Redesigning a minibinder for dTTP/UTP pyrophosphatase, one mutant at a time

The target is dTTP/UTP pyrophosphatase, an enzyme that hydrolyzes the nucleotides dTTP and UTP. The binder is a 75-residue minibinder. Every structure and outcome here is computed by a prediction model, and none has been confirmed by experiment.

Target sequence: MRSIILASASPRRAELLRQMGVEFEVRPADIDETPGPDEQPGDYVLRLASEKALAVSRLAPEAIVLGSDTSVVIDQRILGKPATADEAATMLELLSARSHQVMTAVATAVEGFAEACLVTTHVHFRALRPDEIAAYVRSGDPMDKAGSYGIQGRGGIFVESLQGSYSAVVGLPLRETADLLARAGYPVWTTWQPGQESLNE

Starting binder sequence: RVFVFKVDADGNLRADENFMIVVEDKNGNLIFFKYIDDKYYLIDYDTKEKTEVPPDTYLIYDADTKTLTPIPEDQ

Predicted structure:
């Protein structure tokens, strides 16, 4: 089977891929993430996931390269990472007591050929108190995350419910990733070893 | 290496707006294959030109030449 490269610097994506029992190298992609004119959020994440995978595949054509991208969408607008603590608080206030969409795309690339899948998850926040927003922003947790929160860990206390894929909200949809890897000739379950266990560290 | 896939009513390529194929041409340009409003399209990313792909069309991507060729099954 071909080797696996994760074209992402995200520690959350690396951990999710490791939890699937996949052995891989990390090789972050460096691409132009500028949205196209009139590009819809779903098309944008699909394109970026594909471009990240293809960019790294050019440098390692023998590997299966995984690319991924995640956007938080509310009112048909993409919420990026906050530039400041004040922006993080403003985003959390915007999400409070509302539903939003988390759109995650995952792509595999081999030799200039990529397949990509979009996973949309509907996430509902409970009403957020000003003091818990302030405490969360002070923790610094929002600053490297689209929409100023991560569902894994402290930000998980904000989520009342979701419809879709929890792992997609974290950063890598496990079912869809396994399907794409199998389509690329890497059926992940065939690599699982009896008596070999994931370490929690 | 050659990648072959078929557009058909049996779903060999998913009739699913959440799925797409992307190939790279010899100039590094991207060609998207997408399902939109009950039809399949090839979309050139640079020019934005859309070309409908009829049902029962084979799409052949040659990784060595970086070319994508649509071939109707019964044409």

In the starting model, the binder's strand 2 lies along a strand of the target. Backbone hydrogen bonds link binder Asn18, Met20, Val22 and Glu24 to target Leu118, Ala116, Ala114 and Gly112, in that order. Around this ladder, binder Phe3, Phe5, Ile21, Val23 and Tyr61 gather on target Phe113, while Met20 and Val22 reach the target's helices at Leu46, Ser50 and Leu54. Charges frame the site: binder Glu24 pairs with target Arg58, Lys34 with Asp43, and Arg14 with Asp179. Each mutant below is built on the current lead, which at first is this starting design.

The first mutant carries Phe19→Gln on strand 2 and Phe32→Asp on strand 3, and computed binding goes down by a large margin. Phe19 had packed against target Glu115, and Phe32 against target Arg47. Gln19 now only grazes Ala116, and Asp32 has no lasting contact with the target. Losing two broad aromatic surfaces probably costs packing that the smaller polar side chains don't replace. The starting design remains the current lead.

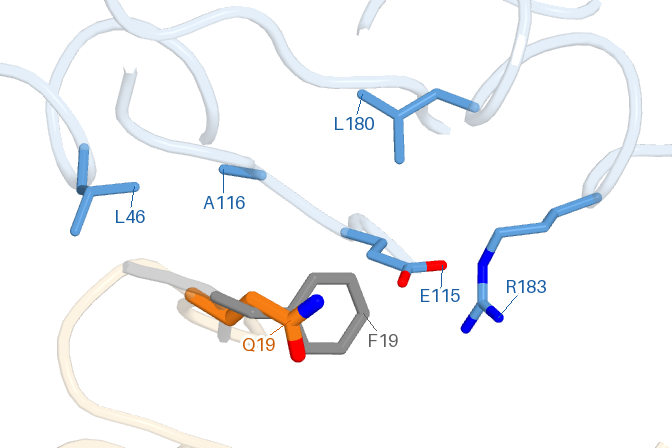
Phe19→Gln, with the old side chain in gray, the new one in orange and target residues Leu46, Glu115, Ala116, Leu180 and Arg183 in blue. Dashes in these pictures mark polar contacts in a single prediction; the text goes by what most predictions agree on, which may be fewer bonds.

Next come Lys34→Met on strand 3 and Tyr61→Glu on strand 6, a pair the calculation strongly disfavors. Lys34 had formed a salt bridge with target Asp43, and Tyr61 had packed on target Gly112 and Phe113. With both changed, the model no longer settles on a reliable placement for the binder, so the new contacts can't be read. A likely factor is that methionine can't pair with Asp43 and a charged glutamate suits Phe113 poorly. The lead is unchanged.

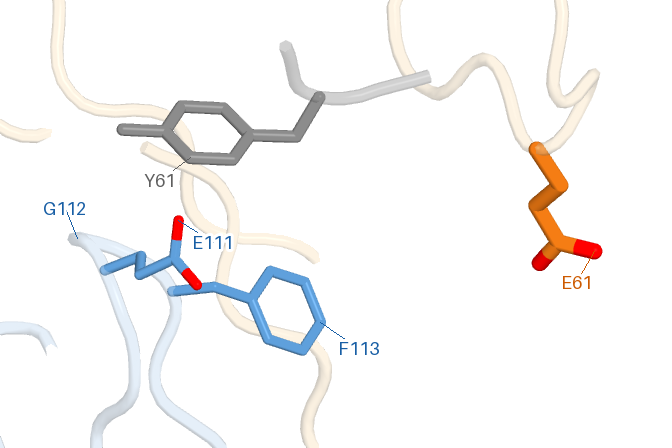
Tyr61→Glu, laid onto the earlier design's pose, with target residues Glu111, Gly112 and Phe113.

Met20→Ile, in the middle of strand 2, is joined by Lys66→Met on strand 7, and together they are predicted to be harmful. Ile20 keeps its backbone hydrogen bond to target Ala116 and its packing on Leu46, and even adds packing on Ala116. Met66 loses the light touch Lys66 had on Glu111 and Gly112. Elsewhere, binder Val22 no longer packs on Leu54, nor Glu24 on Arg58. Those losses may matter, but the contacts don't show which edit causes them. The lead stays put.

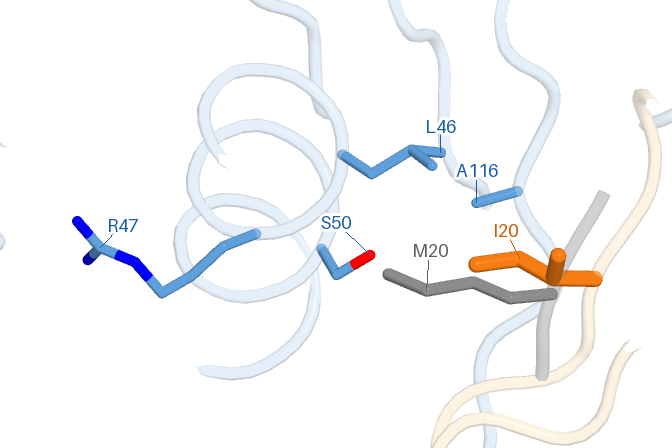
Met20→Ile, with target residues Leu46, Arg47, Ser50 and Ala116.

The following mutant pairs Asn18→Asp, in the loop before strand 2, with Tyr61→Arg, and a large predicted loss results. Asn18 had held target Leu118 through a backbone hydrogen bond and packing; Asp18 only brushes past Leu118 and its neighbors, including Arg175. Arg61 keeps just a faint touch on Gly112. The whole pose shifts, and Phe19 moves from Glu115 to Cys117, Asp179 and Leu180. Replacing the tyrosine ring with a charged chain probably weakens the hold on Phe113. The current lead is still the starting design.

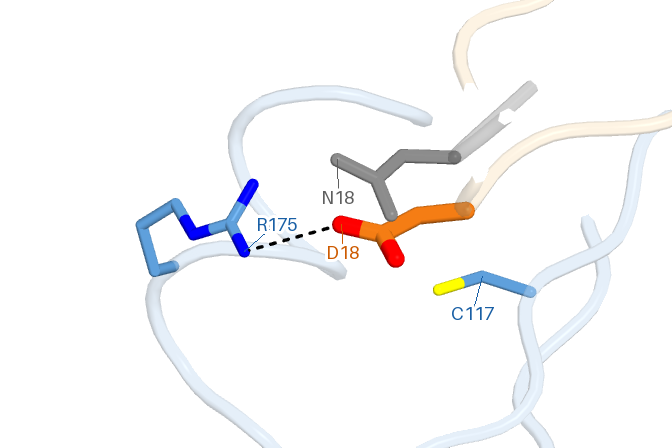
Asn18→Asp, with the old binder laid onto the new pose and target residues Cys117 and Arg175.

Val22→Asp, Tyr45→Leu and Tyr61→Gln are tried together, and the calculation disfavors the trio heavily. Val22 sits on strand 2 and had packed on target Ser50 and Leu54 while its backbone bonded to Ala114. Tyr45, in a loop, had packed on Arg47. The modelled binder again has no dependable position, so the fate of each contact is unknown. A charged aspartate in place of a greasy valine beside Leu54 is a plausible contributor, though three edits share the result. Nothing is carried forward.

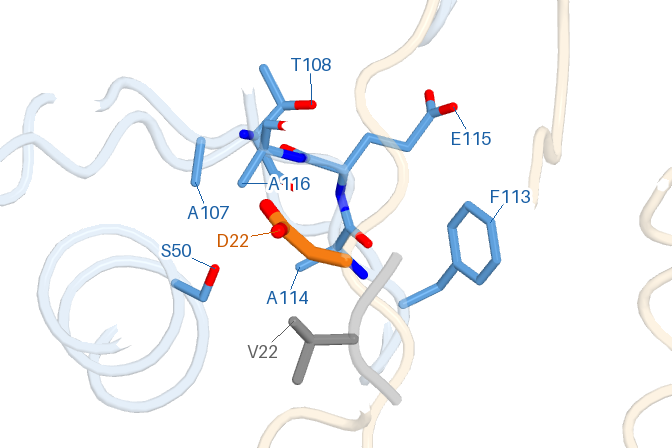
Val22→Asp, laid onto the earlier design's pose, with target residues Ser50, Ala107, Thr108, Phe113, Ala114, Glu115 and Ala116.

Asn18→Asp returns, now with Glu24→Asp and Tyr61→Phe, and this mutant is expected to hurt. This time Asp18 keeps both the backbone hydrogen bond and the packing on target Leu118. Phe61 still covers Gly112 and Phe113. Asp24 holds its salt bridge with Arg58 but no longer packs along it, perhaps because its side chain is shorter. That is the one clear contact loss, and it may not be the whole explanation. The lead doesn't change.

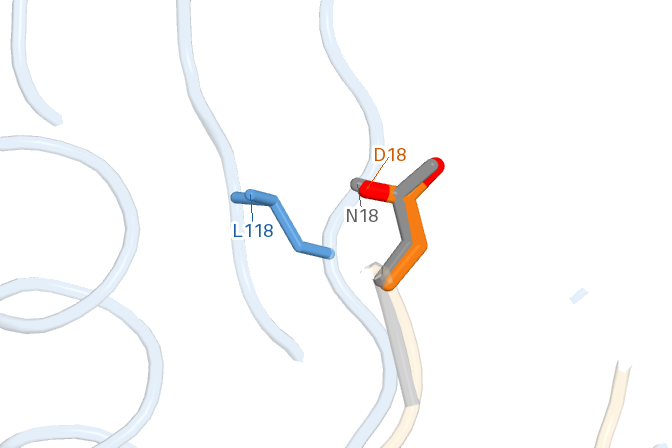
Asn18→Asp, with target residue Leu118.

Phe19→Tyr and Tyr61→Leu make up the next mutant, and computed binding goes down. Tyr19 leaves target Glu115, packs on Cys117 and gains a hydrogen bond to Asp179. Leu61 still packs on Phe113 but loses Gly112. Binder Phe3 and Val23 also let go of Phe113, and Glu24 loses its backbone bond to Gly112. One new hydrogen bond seems not to make up for the thinner packing around Phe113. The starting design is kept.

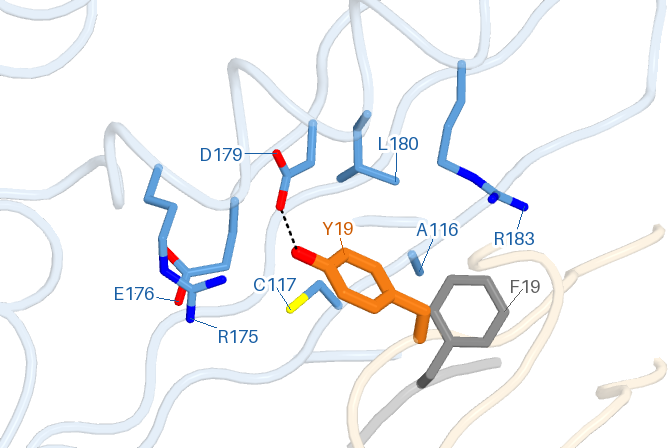
Phe19→Tyr, with target residues Ala116, Cys117, Arg175, Glu176, Asp179, Leu180 and Arg183.

Phe19→Tyr appears again, alongside Glu24→His and Tyr45→Asn, and the predicted loss is large. Tyr19 makes the same new contacts with target Cys117 and Asp179. His24 packs on Leu54 but gives up both the salt bridge with Arg58 and the backbone bond to Gly112, while Asn45 barely meets Arg47 and Glu51. Unaltered Tyr61 also comes away from Gly112 and Phe113. Losing the negative charge opposite Arg58 is a likely part of the cost. The lead holds.

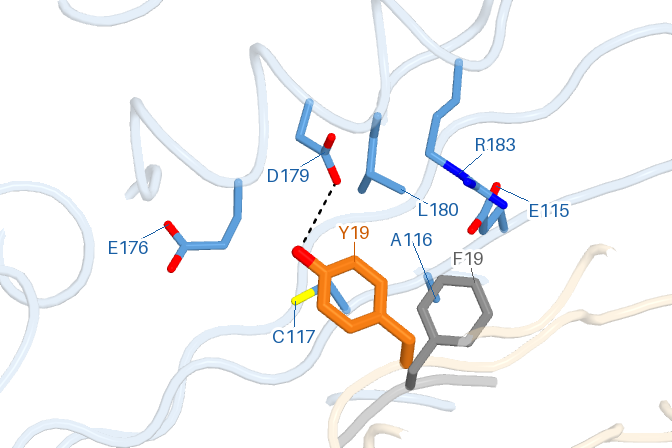
Phe19→Tyr, with target residues Glu115, Ala116, Cys117, Glu176, Asp179, Leu180 and Arg183.

Glu24→Ile and Tyr45→Glu follow, and the mutant is predicted to be very harmful. In the lead, Glu24 ends the strand 2 ladder at target Gly112 and pairs with Arg58; Tyr45 packs on Arg47. The model finds no trustworthy docking for this version, so it can't show what replaces those contacts. Isoleucine can't form a salt bridge with Arg58, which probably contributes. The current lead stays as it was.

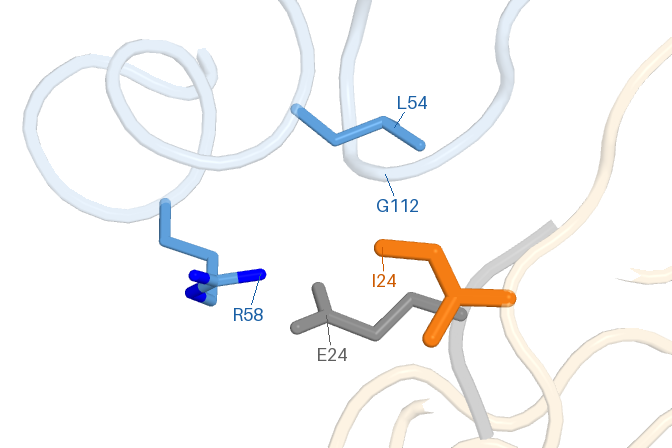
Glu24→Ile, with target residues Leu54, Arg58 and Gly112.

A mutant with Phe19→Trp, Phe32→Met and Tyr45→Phe is predicted to be harmless, with computed binding about level. Trp19 stays packed on target Glu115 and adds a hydrogen bond to it. Met32 loses Arg47, but Phe45 packs on both Arg47 and Glu51, and binder Leu30 gains Leu54. Keeping large aromatic groups at 19 and 45 may help offset the loss at 32. With no clear gain, these edits are not adopted.

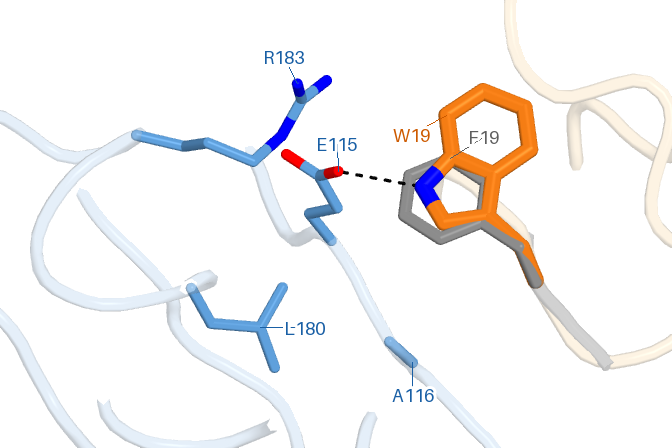
Phe19→Trp, with target residues Glu115, Ala116, Leu180 and Arg183.

Arg1→Glu, at the binder's first residue, is combined with Phe32→Tyr and Tyr45→His, and the calculation sees almost no difference. Arg1 had packed on target Glu111 with like-charged Arg2 nearby. Glu1 forms a salt bridge with Arg2 but now sits near the like charge of Glu111, so one charge clash seems to be traded for another. Tyr32 keeps Arg47 and adds a hydrogen bond to Glu51, while His45 hardly touches either. The lead is retained.

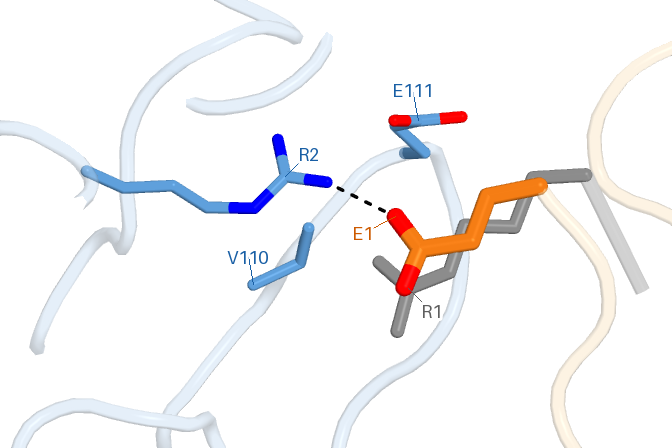
Arg1→Glu, with target residues Arg2, Val110 and Glu111.

Glu24→Gln and Lys66→Ile come next, and they are disfavored by the calculation. Gln24 packs on target Leu54 but loses the salt bridge with Arg58 and the backbone bond to Gly112. Ile66 drops the slight contact Lys66 had with Glu111 and Gly112. The pose shifts, and Phe19 slides from Glu115 toward Cys117, Asp179 and Leu180. Glutamine is close to glutamate in size but uncharged, which suggests that the charge facing Arg58 matters. The starting design still leads.

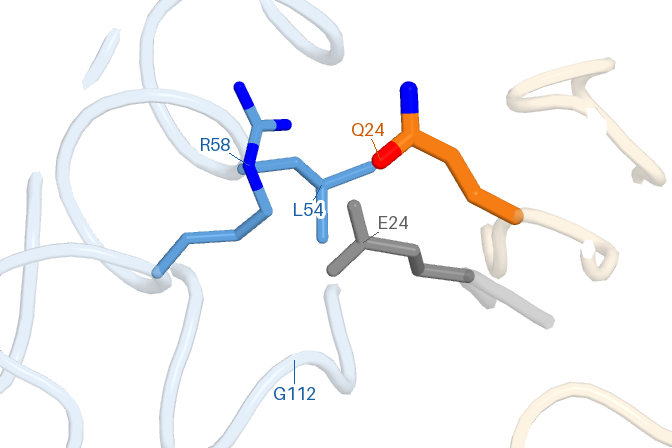
Glu24→Gln, with target residues Leu54, Arg58 and Gly112.

With Asn18→Lys, Phe19→Ile and Tyr45→Phe, a predicted loss follows. Lys18 gives up both contacts with target Leu118 and sits near Arg175, a like charge that probably does it no favors. Ile19 actually touches more of the target, packing on Glu115, Leu180 and Arg183, and Phe45 packs on Asp43 and Arg47. Yet Val22 comes off Ser50 and Leu54, and Glu24 no longer packs on Arg58. The edits are set aside.

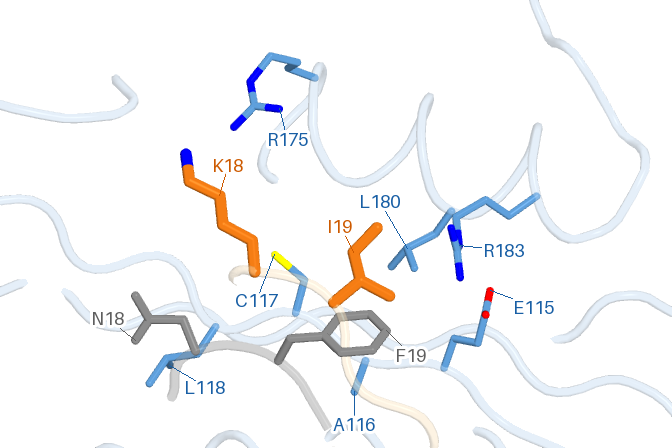
Phe19→Ile and Asn18→Lys, with target residues Glu115, Ala116, Cys117, Leu118, Arg175, Leu180 and Arg183.

Arg1→Ser and Tyr45→Arg are introduced together, and computed binding goes up. Ser1 hydrogen-bonds to target Glu111, including through its backbone, and the like charge near Arg2 is gone. Arg45 forms a salt bridge with Glu51, although it also sits near like-charged Arg47. Leu30 and Ala63 gain packing on Leu54 and Glu111. Better-matched charges are a reasonable explanation, but the two edits can't be separated. Both are carried forward, and this mutant becomes the current lead.

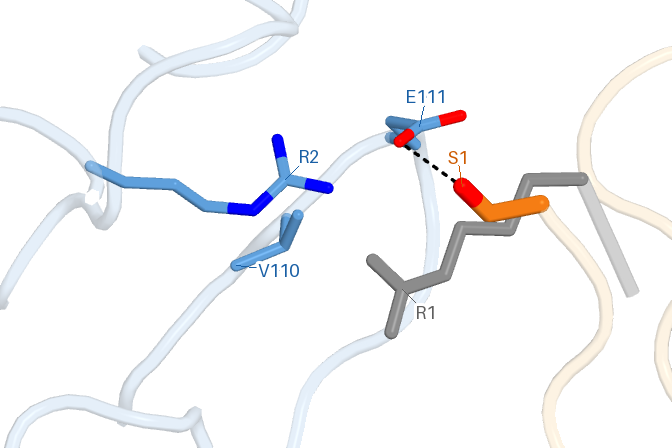
Arg1→Ser, with target residues Arg2, Val110 and Glu111.

On this new lead, Tyr61→Phe and Lys66→Arg leave the prediction about where it was. Phe61 packs on target Gly112 and Phe113 just as the tyrosine did, and Arg66 keeps the hydrogen bond to the backbone of Glu111 that Lys66 makes in this lead. Ser1 loses its backbone hydrogen bond to Glu111. Both swaps preserve the main character of the side chain, aromatic in one case and positive in the other, which fits the flat result. Neither is kept.

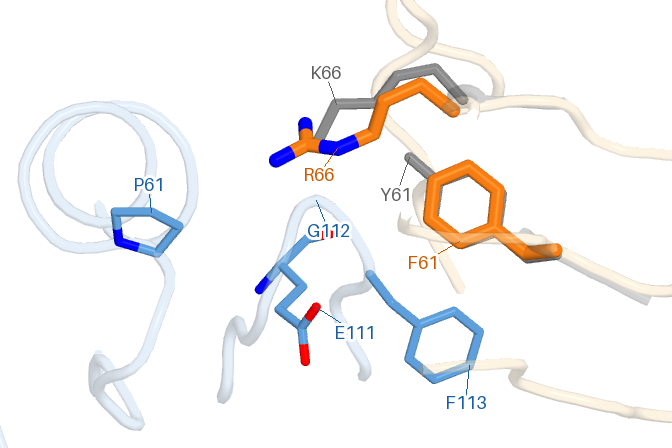
Tyr61→Phe and Lys66→Arg, with target residues Pro61, Glu111, Gly112 and Phe113.

Val22→Leu on strand 2 and Leu30→Asp on strand 3 are then tested, and the pair is expected to hurt. Leu22 keeps its backbone bond to target Ala114, still packs on Ser50 and Leu54, and adds Glu51. Asp30 gains a salt bridge with Arg58 but gives up the packing of Leu30 on Glu51 and Leu54. The new charge pair may not repay that lost greasy contact. The lead remains the mutant with Ser1 and Arg45.

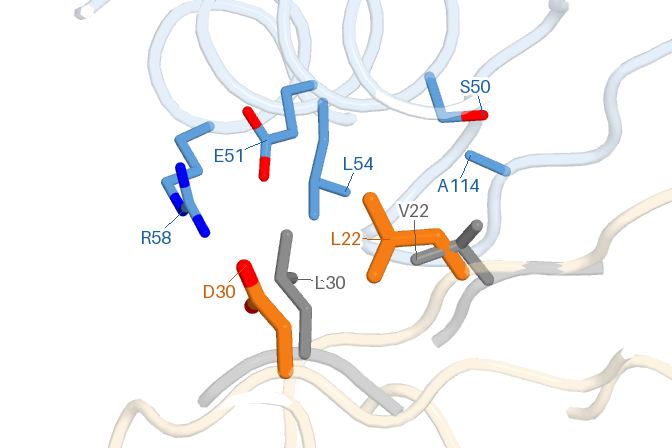
Val22→Leu and Leu30→Asp, with target residues Ser50, Glu51, Leu54, Arg58 and Ala114.

Phe5→Val on strand 1, Leu13→Pro and Ala63→Ser, the last two in loops, form the next mutant, and it is predicted to be helpful. Val5 still packs on target Phe113 despite its smaller size. Position 13 has no steady target contact before or after. Ser63 keeps its packing on Glu111 and adds a hydrogen bond to it, while Phe3 gains packing there too. The added polar contact may contribute, but the edits aren't tested apart. All three join the current lead.

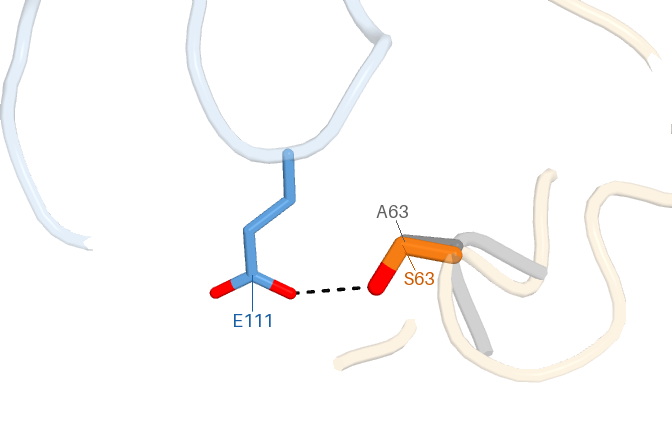
Ala63→Ser, with target residue Glu111.

Phe32→Met, Tyr61→Phe and Lys66→Arg are placed on that lead, and no real change is predicted. Met32 loses target Arg47, and Leu30 comes off Leu54, but Phe61 again covers Gly112 and Phe113. Arg66 lightly touches Pro61, Glu111 and Gly112, and Ile21 gains Glu115. The small losses and gains may roughly cancel. The edits are not adopted.

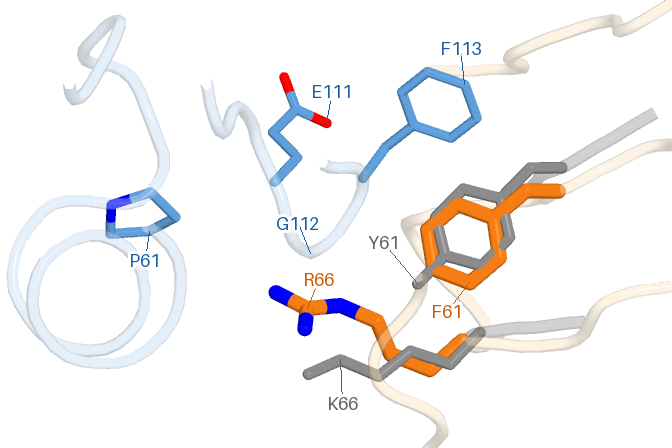
Tyr61→Phe and Lys66→Arg, with target residues Pro61, Glu111, Gly112 and Phe113.

The overall best is therefore the lead carrying Arg1→Ser, Phe5→Val, Leu13→Pro, Tyr45→Arg and Ala63→Ser, with a large predicted gain over the starting design.

Final binder sequence: SVFVVKVDADGNPRADENFMIVVEDKNGNLIFFKYIDDKYYLIDRDTKEKTEVPPDTYLIYDSDTKTLTPIPEDQ

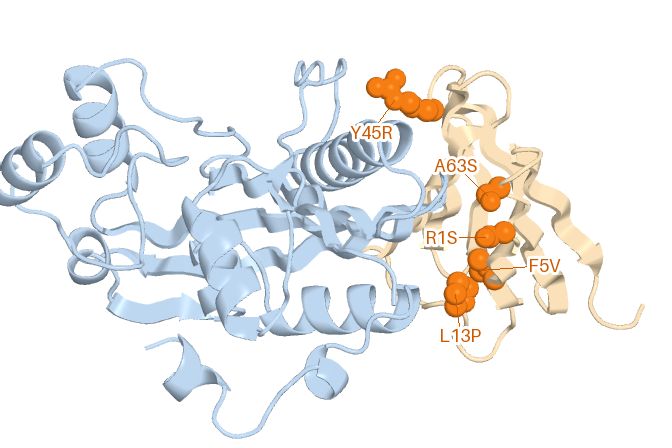
The whole final complex, with the target in pale blue, the binder in pale orange and the side chains that differ from the start as orange spheres.

What does this target want from a binder? The predictions favor a strand lying along target residues 112 to 118, with the backbone ladder from binder Asn18 to Glu24 intact. Glu24 looks like the position to protect: aspartate, histidine, isoleucine and glutamine all appear in weaker mutants, though always with other edits. It offers a negative charge to target Arg58. Asn18 is also best left alone on this evidence, since neither aspartate nor lysine came with a gain.

Target Phe113 calls for greasy or aromatic neighbors. At binder position 61, tyrosine and phenylalanine both cover it, while mutants with glutamate, arginine or glutamine there fare far worse. Valine is enough at position 5. Position 22 should stay greasy, facing Ser50 and Leu54, and position 30 seems better as leucine than aspartate. At position 19, phenylalanine is the safe choice and tryptophan appears tolerated; glutamine, tyrosine and isoleucine all occur in weaker mutants.

Around the rim, charge and polarity count. Small polar serines at positions 1 and 63 suit target Glu111, and arginine at 45 can pair with Glu51. Lys34 is worth keeping opposite Asp43, while position 66 seems to accept either lysine or arginine. Position 32 tolerates methionine or tyrosine in the mutants tried, but aspartate appears in a much weaker one. The main things to avoid are charges buried against Phe113 or Leu54, and the loss of Glu24's charge. Because most edits were tested in groups, these are leanings of the model to be checked one at a time, not settled rules.